The binder covers a mostly helical surface of an anti-anti-sigma factor from Jatrophihabitans endophyticus, where hydrophobic side chains lie among a few charged ones. Every structure and binding effect here is a prediction from computed models, not a measurement.

Target sequence: MPPYPSLDPPRRFVLDPEIAEGDVDGDGVRVARVGGELDYVVTPRLRGDLLDRVDGAATLVLDLSEVTLLSAAAMEMLLAVDVLGTARGCEVRIVAGTRAVRRPLTLTGLDERLRLFDSLDAARRG

Starting 66-residue minibinder, the first running best: MSKIEKIKETVKLIEKNPKYADEHMHLIMIYIYQLDKEERKEQIEYLKKKFPQYKDFLEKQEILLN

Here is the predicted structure of the unmutated complex.
């Protein structure tokens, strides 16, 4: 399926800036919210940003509730972050409550490989 | 359908529609992540030979996985 360029740039992913360095709760949980279209263009920067948030956290919750497109490159990035998170002692949990996110994960089998949750509240409880 | 069968189907899609080869190669890697270590190694070596233009990409992924 070809990416279809828009006349406007796609909305960039958004990491919540209030999840600052060291803003890890008393249980070591960090939340990163990501939104927009996660295509091959934004994925390399997003990978780096997420790996920075893995460091120093016992749990990283990736909230994908505002994601409108999850490309194959983005799914591969989620796998890489999960693998590297595990190696660094950080459990990665993914909020995948929308069809735009859940369906490509199910079609590729990643719903059985990644820790998926229907809501942020569910992901926080683990 | 097995992950190896899904890789084979996706290889055929690259051959039919090379315009989208990058996207399909990412999809192949998603399936490769789900294979055991020996199957992964085998599939990566096969893909390096079949798609020499992706050799550097595949070698970087192999390092990450192993």
């Amino acid at each position: 399926m070809p990416p279809y360029p828009s006349l406007d740039p796609p909305r960039r992913f958004v990491l919540d800036p209030e999840i600052a360095e060291g803003d890890v709760d008393g249980d070591g949980v960090r939340v990163a919210r990501v939104g927009g279209e996660l295509d091959y263009v934004v994925t390399p920067r997003l990978r780096g940003d997420l790996l920075d948030r893995v460091d120093g956290a016992a749990t990283l919750v990736l909230d994908l509730s505002e994601v409108t497109l999850l490309s194959a490159a983005a799914m591969e990035m989620l796998l890489a972050v999960d693998v590297l998170g595990t190696a660094r002692g950080c459990e990665v949990r993914i909020v995948a409550g929308t069809r735009a996110v859940r369906r490509p994960l199910t079609l590729t089998g990643l719903d059985e490989r990644l820790r998926l949750f229907d809501s942020l509240d569910a992901a926080r409880r683990g | 359908m097995s992950k190896i069968e899904k890789i084979k189907e996706t290889v055929k899609l690259i051959e039919k529609n090379p315009k989208y080869a990058d996207e399909h190669m990412h999809l192949i890697m998603i399936y490769i992540y789900q294979l055991d270590k020996e199957e992964r190694k085998e599939q990566i070596e096969y893909l390096k030979k079949k798609f020499p233009q992706y050799k550097d990409f595949l070698e970087k992924q192999e390092i990450l996985l192993n």

## Design 1

Problem: The binder's Ile30 rests against target Ala72, Met75, Glu76, Leu79 and Leu110, while its Glu23 grazes Ser71 and Ala72. How does E23P+I30P compare with the running best?

Solution: It probably underperforms by a wide margin, and no reliable pose emerges. Both prolines fall in helix 2 and, lacking a backbone NH, may disrupt it.

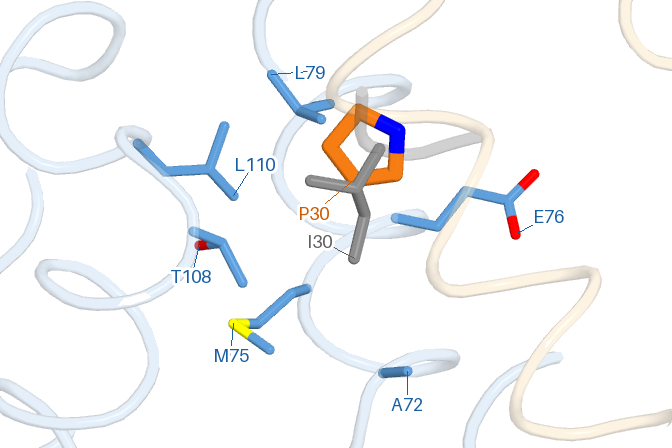
I30P overlaid on the earlier pose near Met75, Leu79 and Leu110, with the old side chain gray, the new orange and target residues blue. Dashes in these pictures mark polar contacts in a single prediction; the description keeps to bonds found in a majority of the models.

## Design 2

Problem: The binder's Ile30 sits in that largely hydrophobic patch, and its Gln61, on helix 4, hydrogen-bonds to target Glu76. Does binding go down after I30H+Q61K?

Solution: Yes, predicted binding falls sharply, with no dependable placement. Burying a polar histidine could be costly, though neither replacement is tested alone.

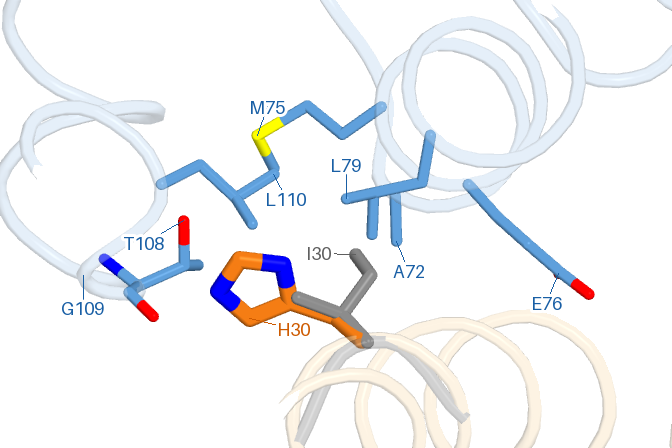
I30H overlaid on the earlier pose near Met75, Glu76 and Leu110.

## Design 3

Problem: Is Q61R, replacing the binder's hydrogen-bond partner for target Glu76, expected to enhance or reduce affinity?

Solution: It is expected to enhance it greatly and becomes the running best. Arg61 lies against Glu76 and forms a salt bridge, while binder Leu64 gains target Val83. A long, positive side chain likely suits this carboxylate better than a neutral amide.

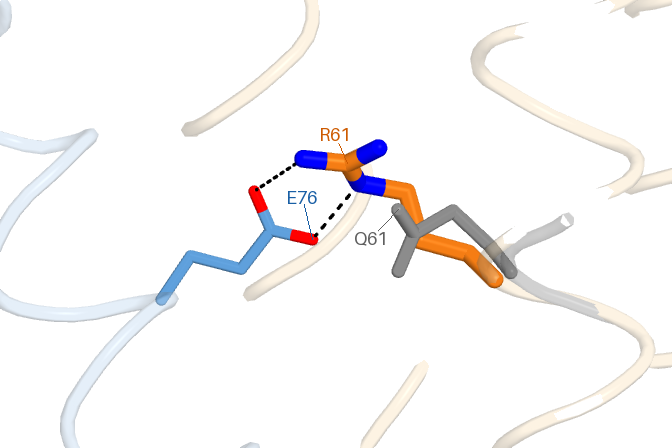
Q61R beside target Glu76.

## Design 4

Problem: The binder's Tyr46, on helix 3, has no lasting target contact. Would Y46F strengthen binding?

Solution: No, predicted binding stays about the same, and the running best stands. Phe46 also stays off the interface, so the hydroxyl presumably matters little.

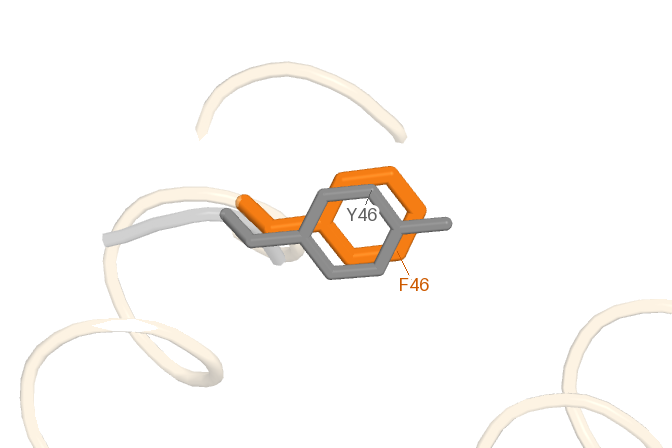
Y46F, with no target residue close enough to draw.

## Design 5

Problem: The binder's His26 touches target Ala72 and Ala73 and hydrogen-bonds to Glu76; its Leu64 meets Ala80, Val83 and Leu84. Does H26D+L64I leave binding better or worse?

Solution: Much worse, by prediction. Asp26 keeps the alanines but puts negative charge beside Glu76, and Ile64 loses Leu84. Repulsion and poorer packing may both contribute.

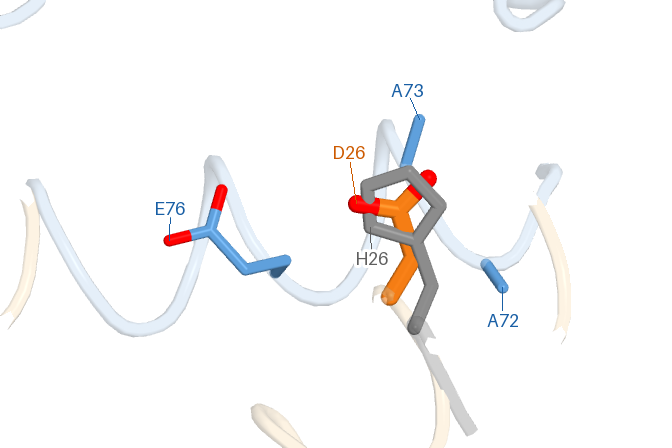
H26D beside target Ala72, Ala73 and Glu76.

## Design 6

Problem: The binder's Leu27 only brushes target Ala72 and Thr108, and its Phe57 brushes Glu76. How does L27H+F57V compare with the running best?

Solution: It probably underperforms. His27 settles against Ala72, but binder Glu23 loses its packing and backbone hydrogen bond there, and Val57 makes no regular contact. The original hydrophobic residues may help support the binder's fold.

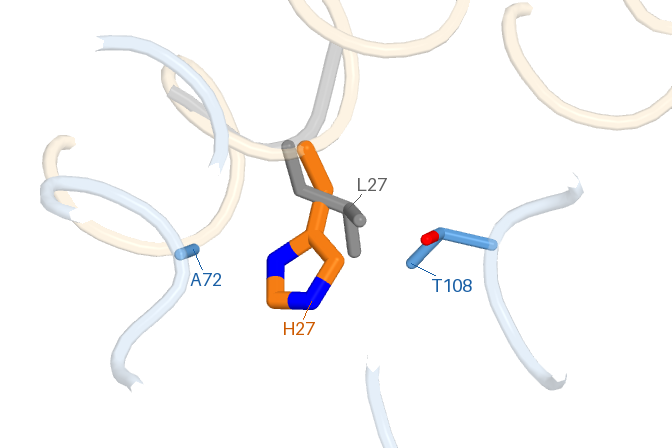
L27H near target Ala72 and Thr108.

## Design 7

Problem: The binder's Met29, on helix 2, leans on target Glu76. Does binding go down after M29L?

Solution: Yes, steeply in the prediction. Leu29 still touches Glu76, and binder Arg61 now lies near the like-charged target Arg47. Branched leucine may crowd its neighbours, but the contacts do not clearly explain so large a loss.

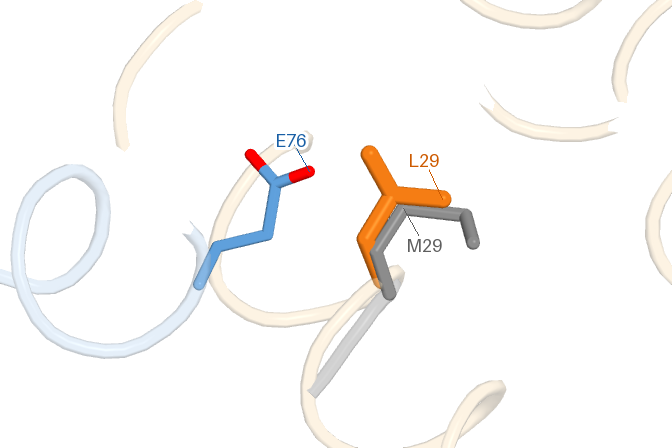
M29L beside target Glu76.

## Design 8

Problem: The binder's Glu23 hydrogen-bonds to the backbone of target Ala72, Ile30 fills the patch around Met75 and Leu79, and Leu64 covers Ala80, Val83 and Leu84. Is E23G+I30V+L64I expected to enhance or reduce affinity?

Solution: It is expected to reduce it greatly, and the binder sits differently. Gly23 skims target Leu79 and Arg113, Val30 meets Ala72, Met75 and Thr108, and Ile64 moves to Leu107. Glycine may loosen helix 2, but no single replacement can be blamed.

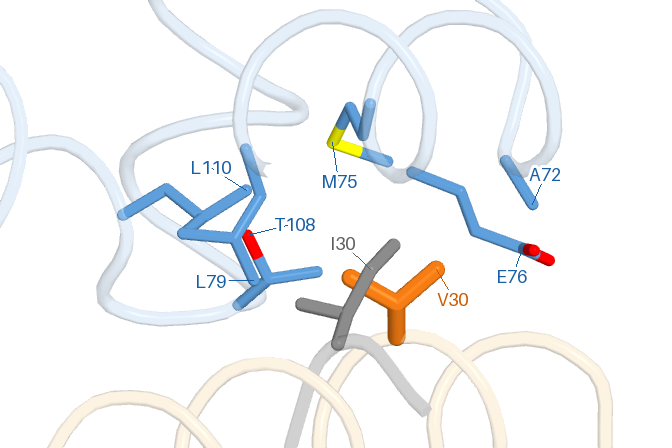
I30V with target Ala72, Met75, Leu79 and Thr108.

## Design 9

Problem: The binder's Tyr33 lies across target Glu76, Leu79 and Val83, between the patches covered by its Ile30 and Leu64. Would I30M+Y33R+L64F strengthen binding?

Solution: No, it is predicted to weaken greatly, and no trustworthy pose is found. Reshaping three packing residues at once, one with a charge, plausibly spoils the hydrophobic fit.

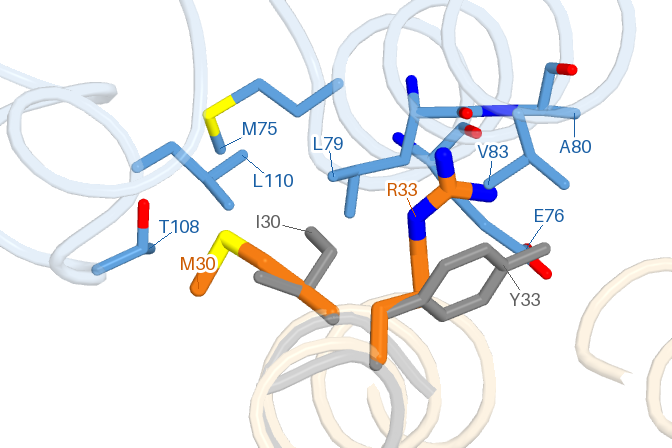
I30M+Y33R overlaid on the earlier pose near Met75, Leu79 and Val83.

## Design 10

Problem: The binder's Gln34 hydrogen-bonds to the backbone of target Thr108 and touches Leu110, while its Leu27 and Phe57 make only glancing contacts. Does L27F+Q34R+F57H leave binding better or worse?

Solution: Far worse, as modelled, with a shifted pose. Phe27 contacts Ala72 and Thr108, His57 has no stable partner, and Arg34 keeps the hydrogen bond but trades Leu110 for Gly109. Binder Arg61 stops packing against Glu76, so the added bulk may displace useful contacts.

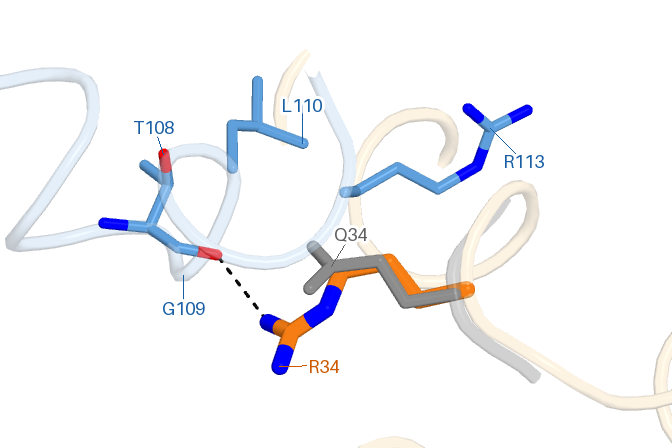
Q34R near target Thr108, Gly109, Leu110 and Arg113.

## Design 11

Problem: The ring of the binder's Tyr33 spans target Glu76, Leu79 and Val83. How does Y33L compare with the running best?

Solution: It probably underperforms badly. Leu33 reaches only Leu79, while binder Ile30 loses Leu79 and binder Leu64 loses Val83. Hydrophobicity alone seems insufficient; the broad ring likely ties the neighbouring contacts together.

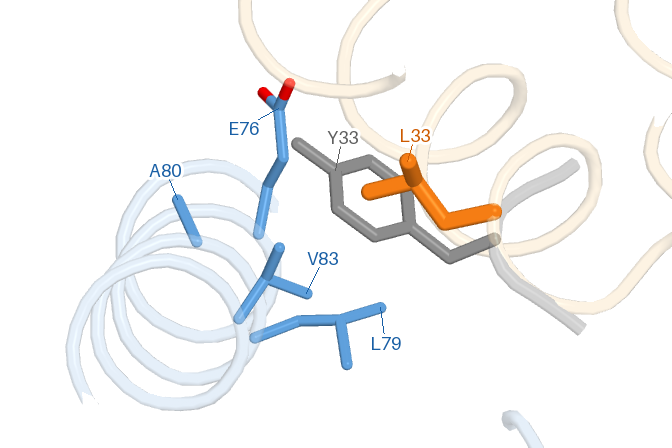
Y33L near target Glu76, Leu79, Ala80 and Val83.

## Design 12

Problem: The binder's Ile30 contacts target Ala72, Met75, Glu76, Leu79 and Leu110, and its Tyr31 rests on Thr108. Does binding go down after I30V+Y31F?

Solution: No, predicted binding goes up, and this becomes the running best. Val30 exchanges Ala72 for Thr108, Phe31 keeps Thr108, and binder Tyr33 gains Ala80, although binder Glu23 loses its hold on Ala72. The trimmed side chains may seat helix 2 more snugly, but credit belongs to the pair. Valine's earlier setback therefore seems to depend on the accompanying replacements.

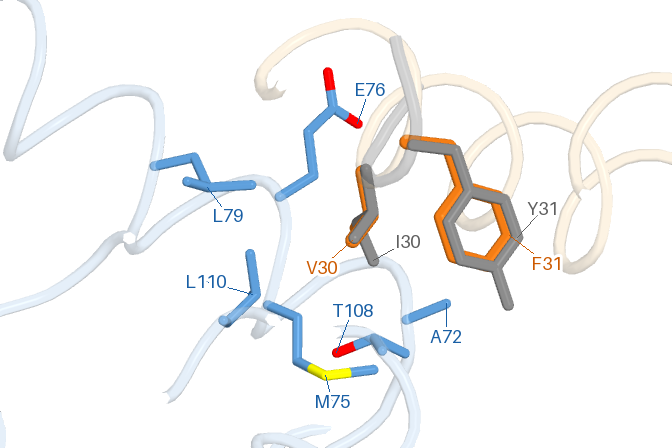
I30V+Y31F with target Met75, Leu79, Thr108 and Leu110.

## Design 13

Problem: The binder's Gln34 hydrogen-bonds to the target's Thr108 backbone and touches Leu110 and Arg113. Its Glu23 grazes Tyr40 and Ala72, and its Leu65 has no consistent contact. Is E23K+Q34N+L65T expected to enhance or reduce affinity?

Solution: A large reduction is expected, with no credible pose. Asparagine may be too short for the backbone hydrogen bond, though the other replacements could also contribute.

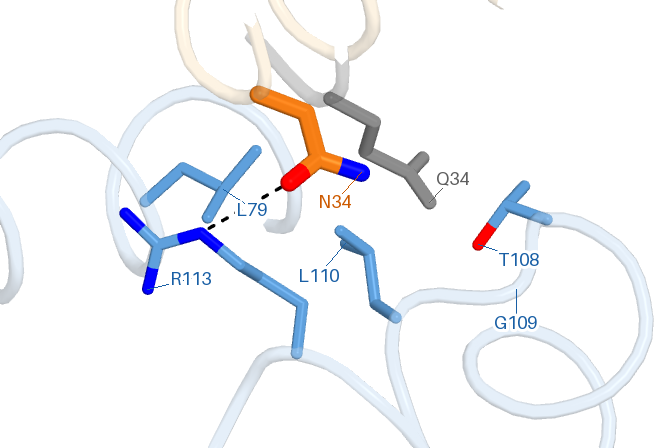
Q34N near target Thr108, Leu110 and Arg113.

## Design 14

Problem: The binder's Met29 touches target Glu76, Gln34 bonds to the Thr108 backbone, and Leu65 has no regular partner. Would M29H+Q34L+L65F strengthen binding?

Solution: No, it is predicted to weaken greatly. His29 gains a hydrogen bond to Glu76 and Phe65 finds no partner. Leu34 touches Gly109, Leu110 and Arg113 but cannot make the backbone bond, and binder Val30 loses Leu79 and Thr108. These losses may outweigh the gains.

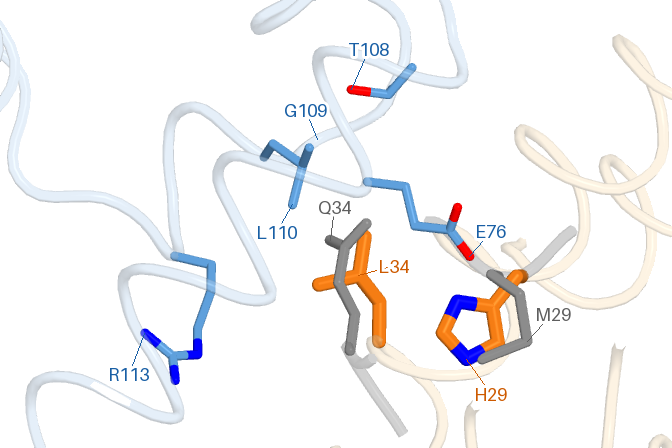
M29H+Q34L near target Glu76, Thr108 and Leu110.

## Design 15

Problem: The binder's Leu65, at the end of helix 4, has no persistent target contact. Does L65E leave binding better or worse?

Solution: Much worse, by prediction. Glu65 has no such contact either, but binder Tyr33 loses target Ala80 and Val83 while gaining a hydrogen bond to Glu76. Leucine may support the hydrophobic packing indirectly.

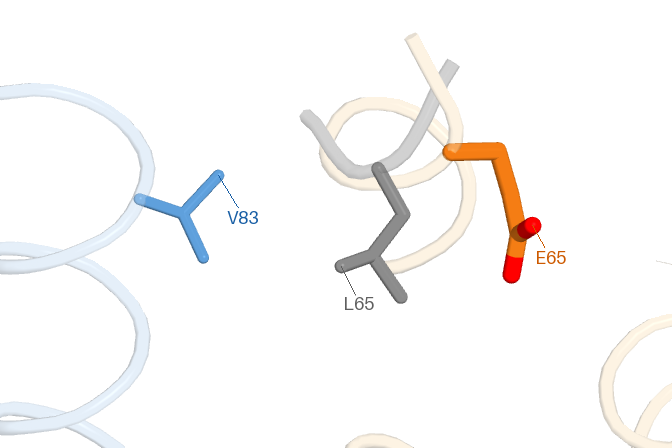
L65E near target Val83.

## Design 16

Problem: The binder's His26 touches target Ala72 and Ala73 and hydrogen-bonds to Glu76, while its Lys60 and Asn66 lack steady contacts. How does H26Y+K60E+N66S compare with the running best?

Solution: It probably outperforms it and is carried forward. Tyr26 gives up the hydrogen bond but covers target Tyr40, Ala72, Ala73 and Glu76. Glu60 forms a salt bridge with Arg47, and Ser66 stays clear. Binder Tyr33 now hydrogen-bonds to Glu76 and Leu65 reaches Val83, while Met29 leaves Glu76. Wider aromatic contact and charge pairing are both plausible causes, but neither is isolated.

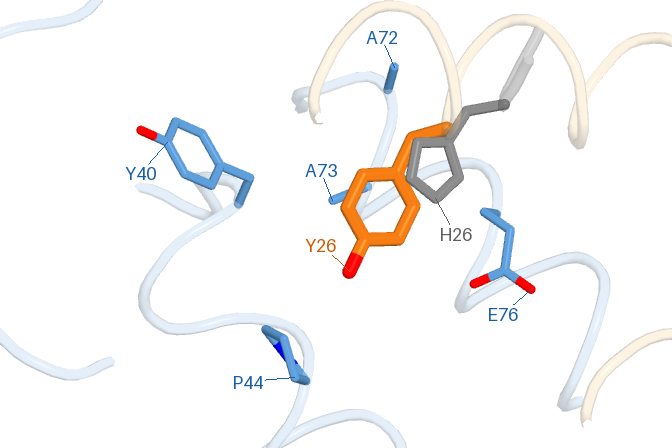
H26Y with target Tyr40, Ala72, Ala73 and Glu76.

## What this target favors

The overall best carries H26Y+I30V+Y31F+K60E+Q61R+N66S. It is predicted to bind far better than the start, with a confidently modelled interface.

Final sequence: MSKIEKIKETVKLIEKNPKYADEHMYLIMVFIYQLDKEERKEQIEYLKKKFPQYKDFLEEREILLS

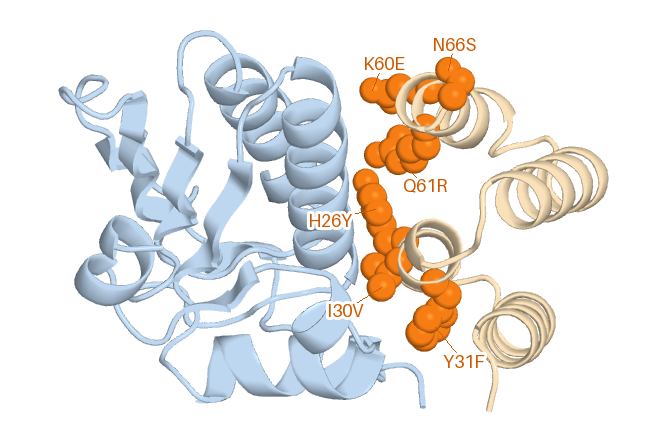
The final complex, with the target pale blue, the binder pale orange and the replaced side chains as orange spheres.

On binder helix 2, the predictions favor a compact hydrophobic residue at 30 against target Met75, Leu79 and Leu110, and a broad ring at 33 across Leu79, Ala80 and Val83. The best design also has aromatics at 26 and 31, facing target Tyr40 and Thr108, and retains Gln34 for its bond to the Thr108 backbone.

On helix 4, they favor arginine at 61 opposite target Glu76, the clearest single gain, and leucines at 64 and 65 around Val83. Glutamate at 60 complements target Arg47, though its benefit is seen only in combination.

The predictions argue against leucine at binder position 29 or 33 and glutamate at 65. Less certainly, since these come with other replacements, they discourage proline or glycine in helix 2, a negative charge beside target Glu76, isoleucine at 64 and giving up Gln34.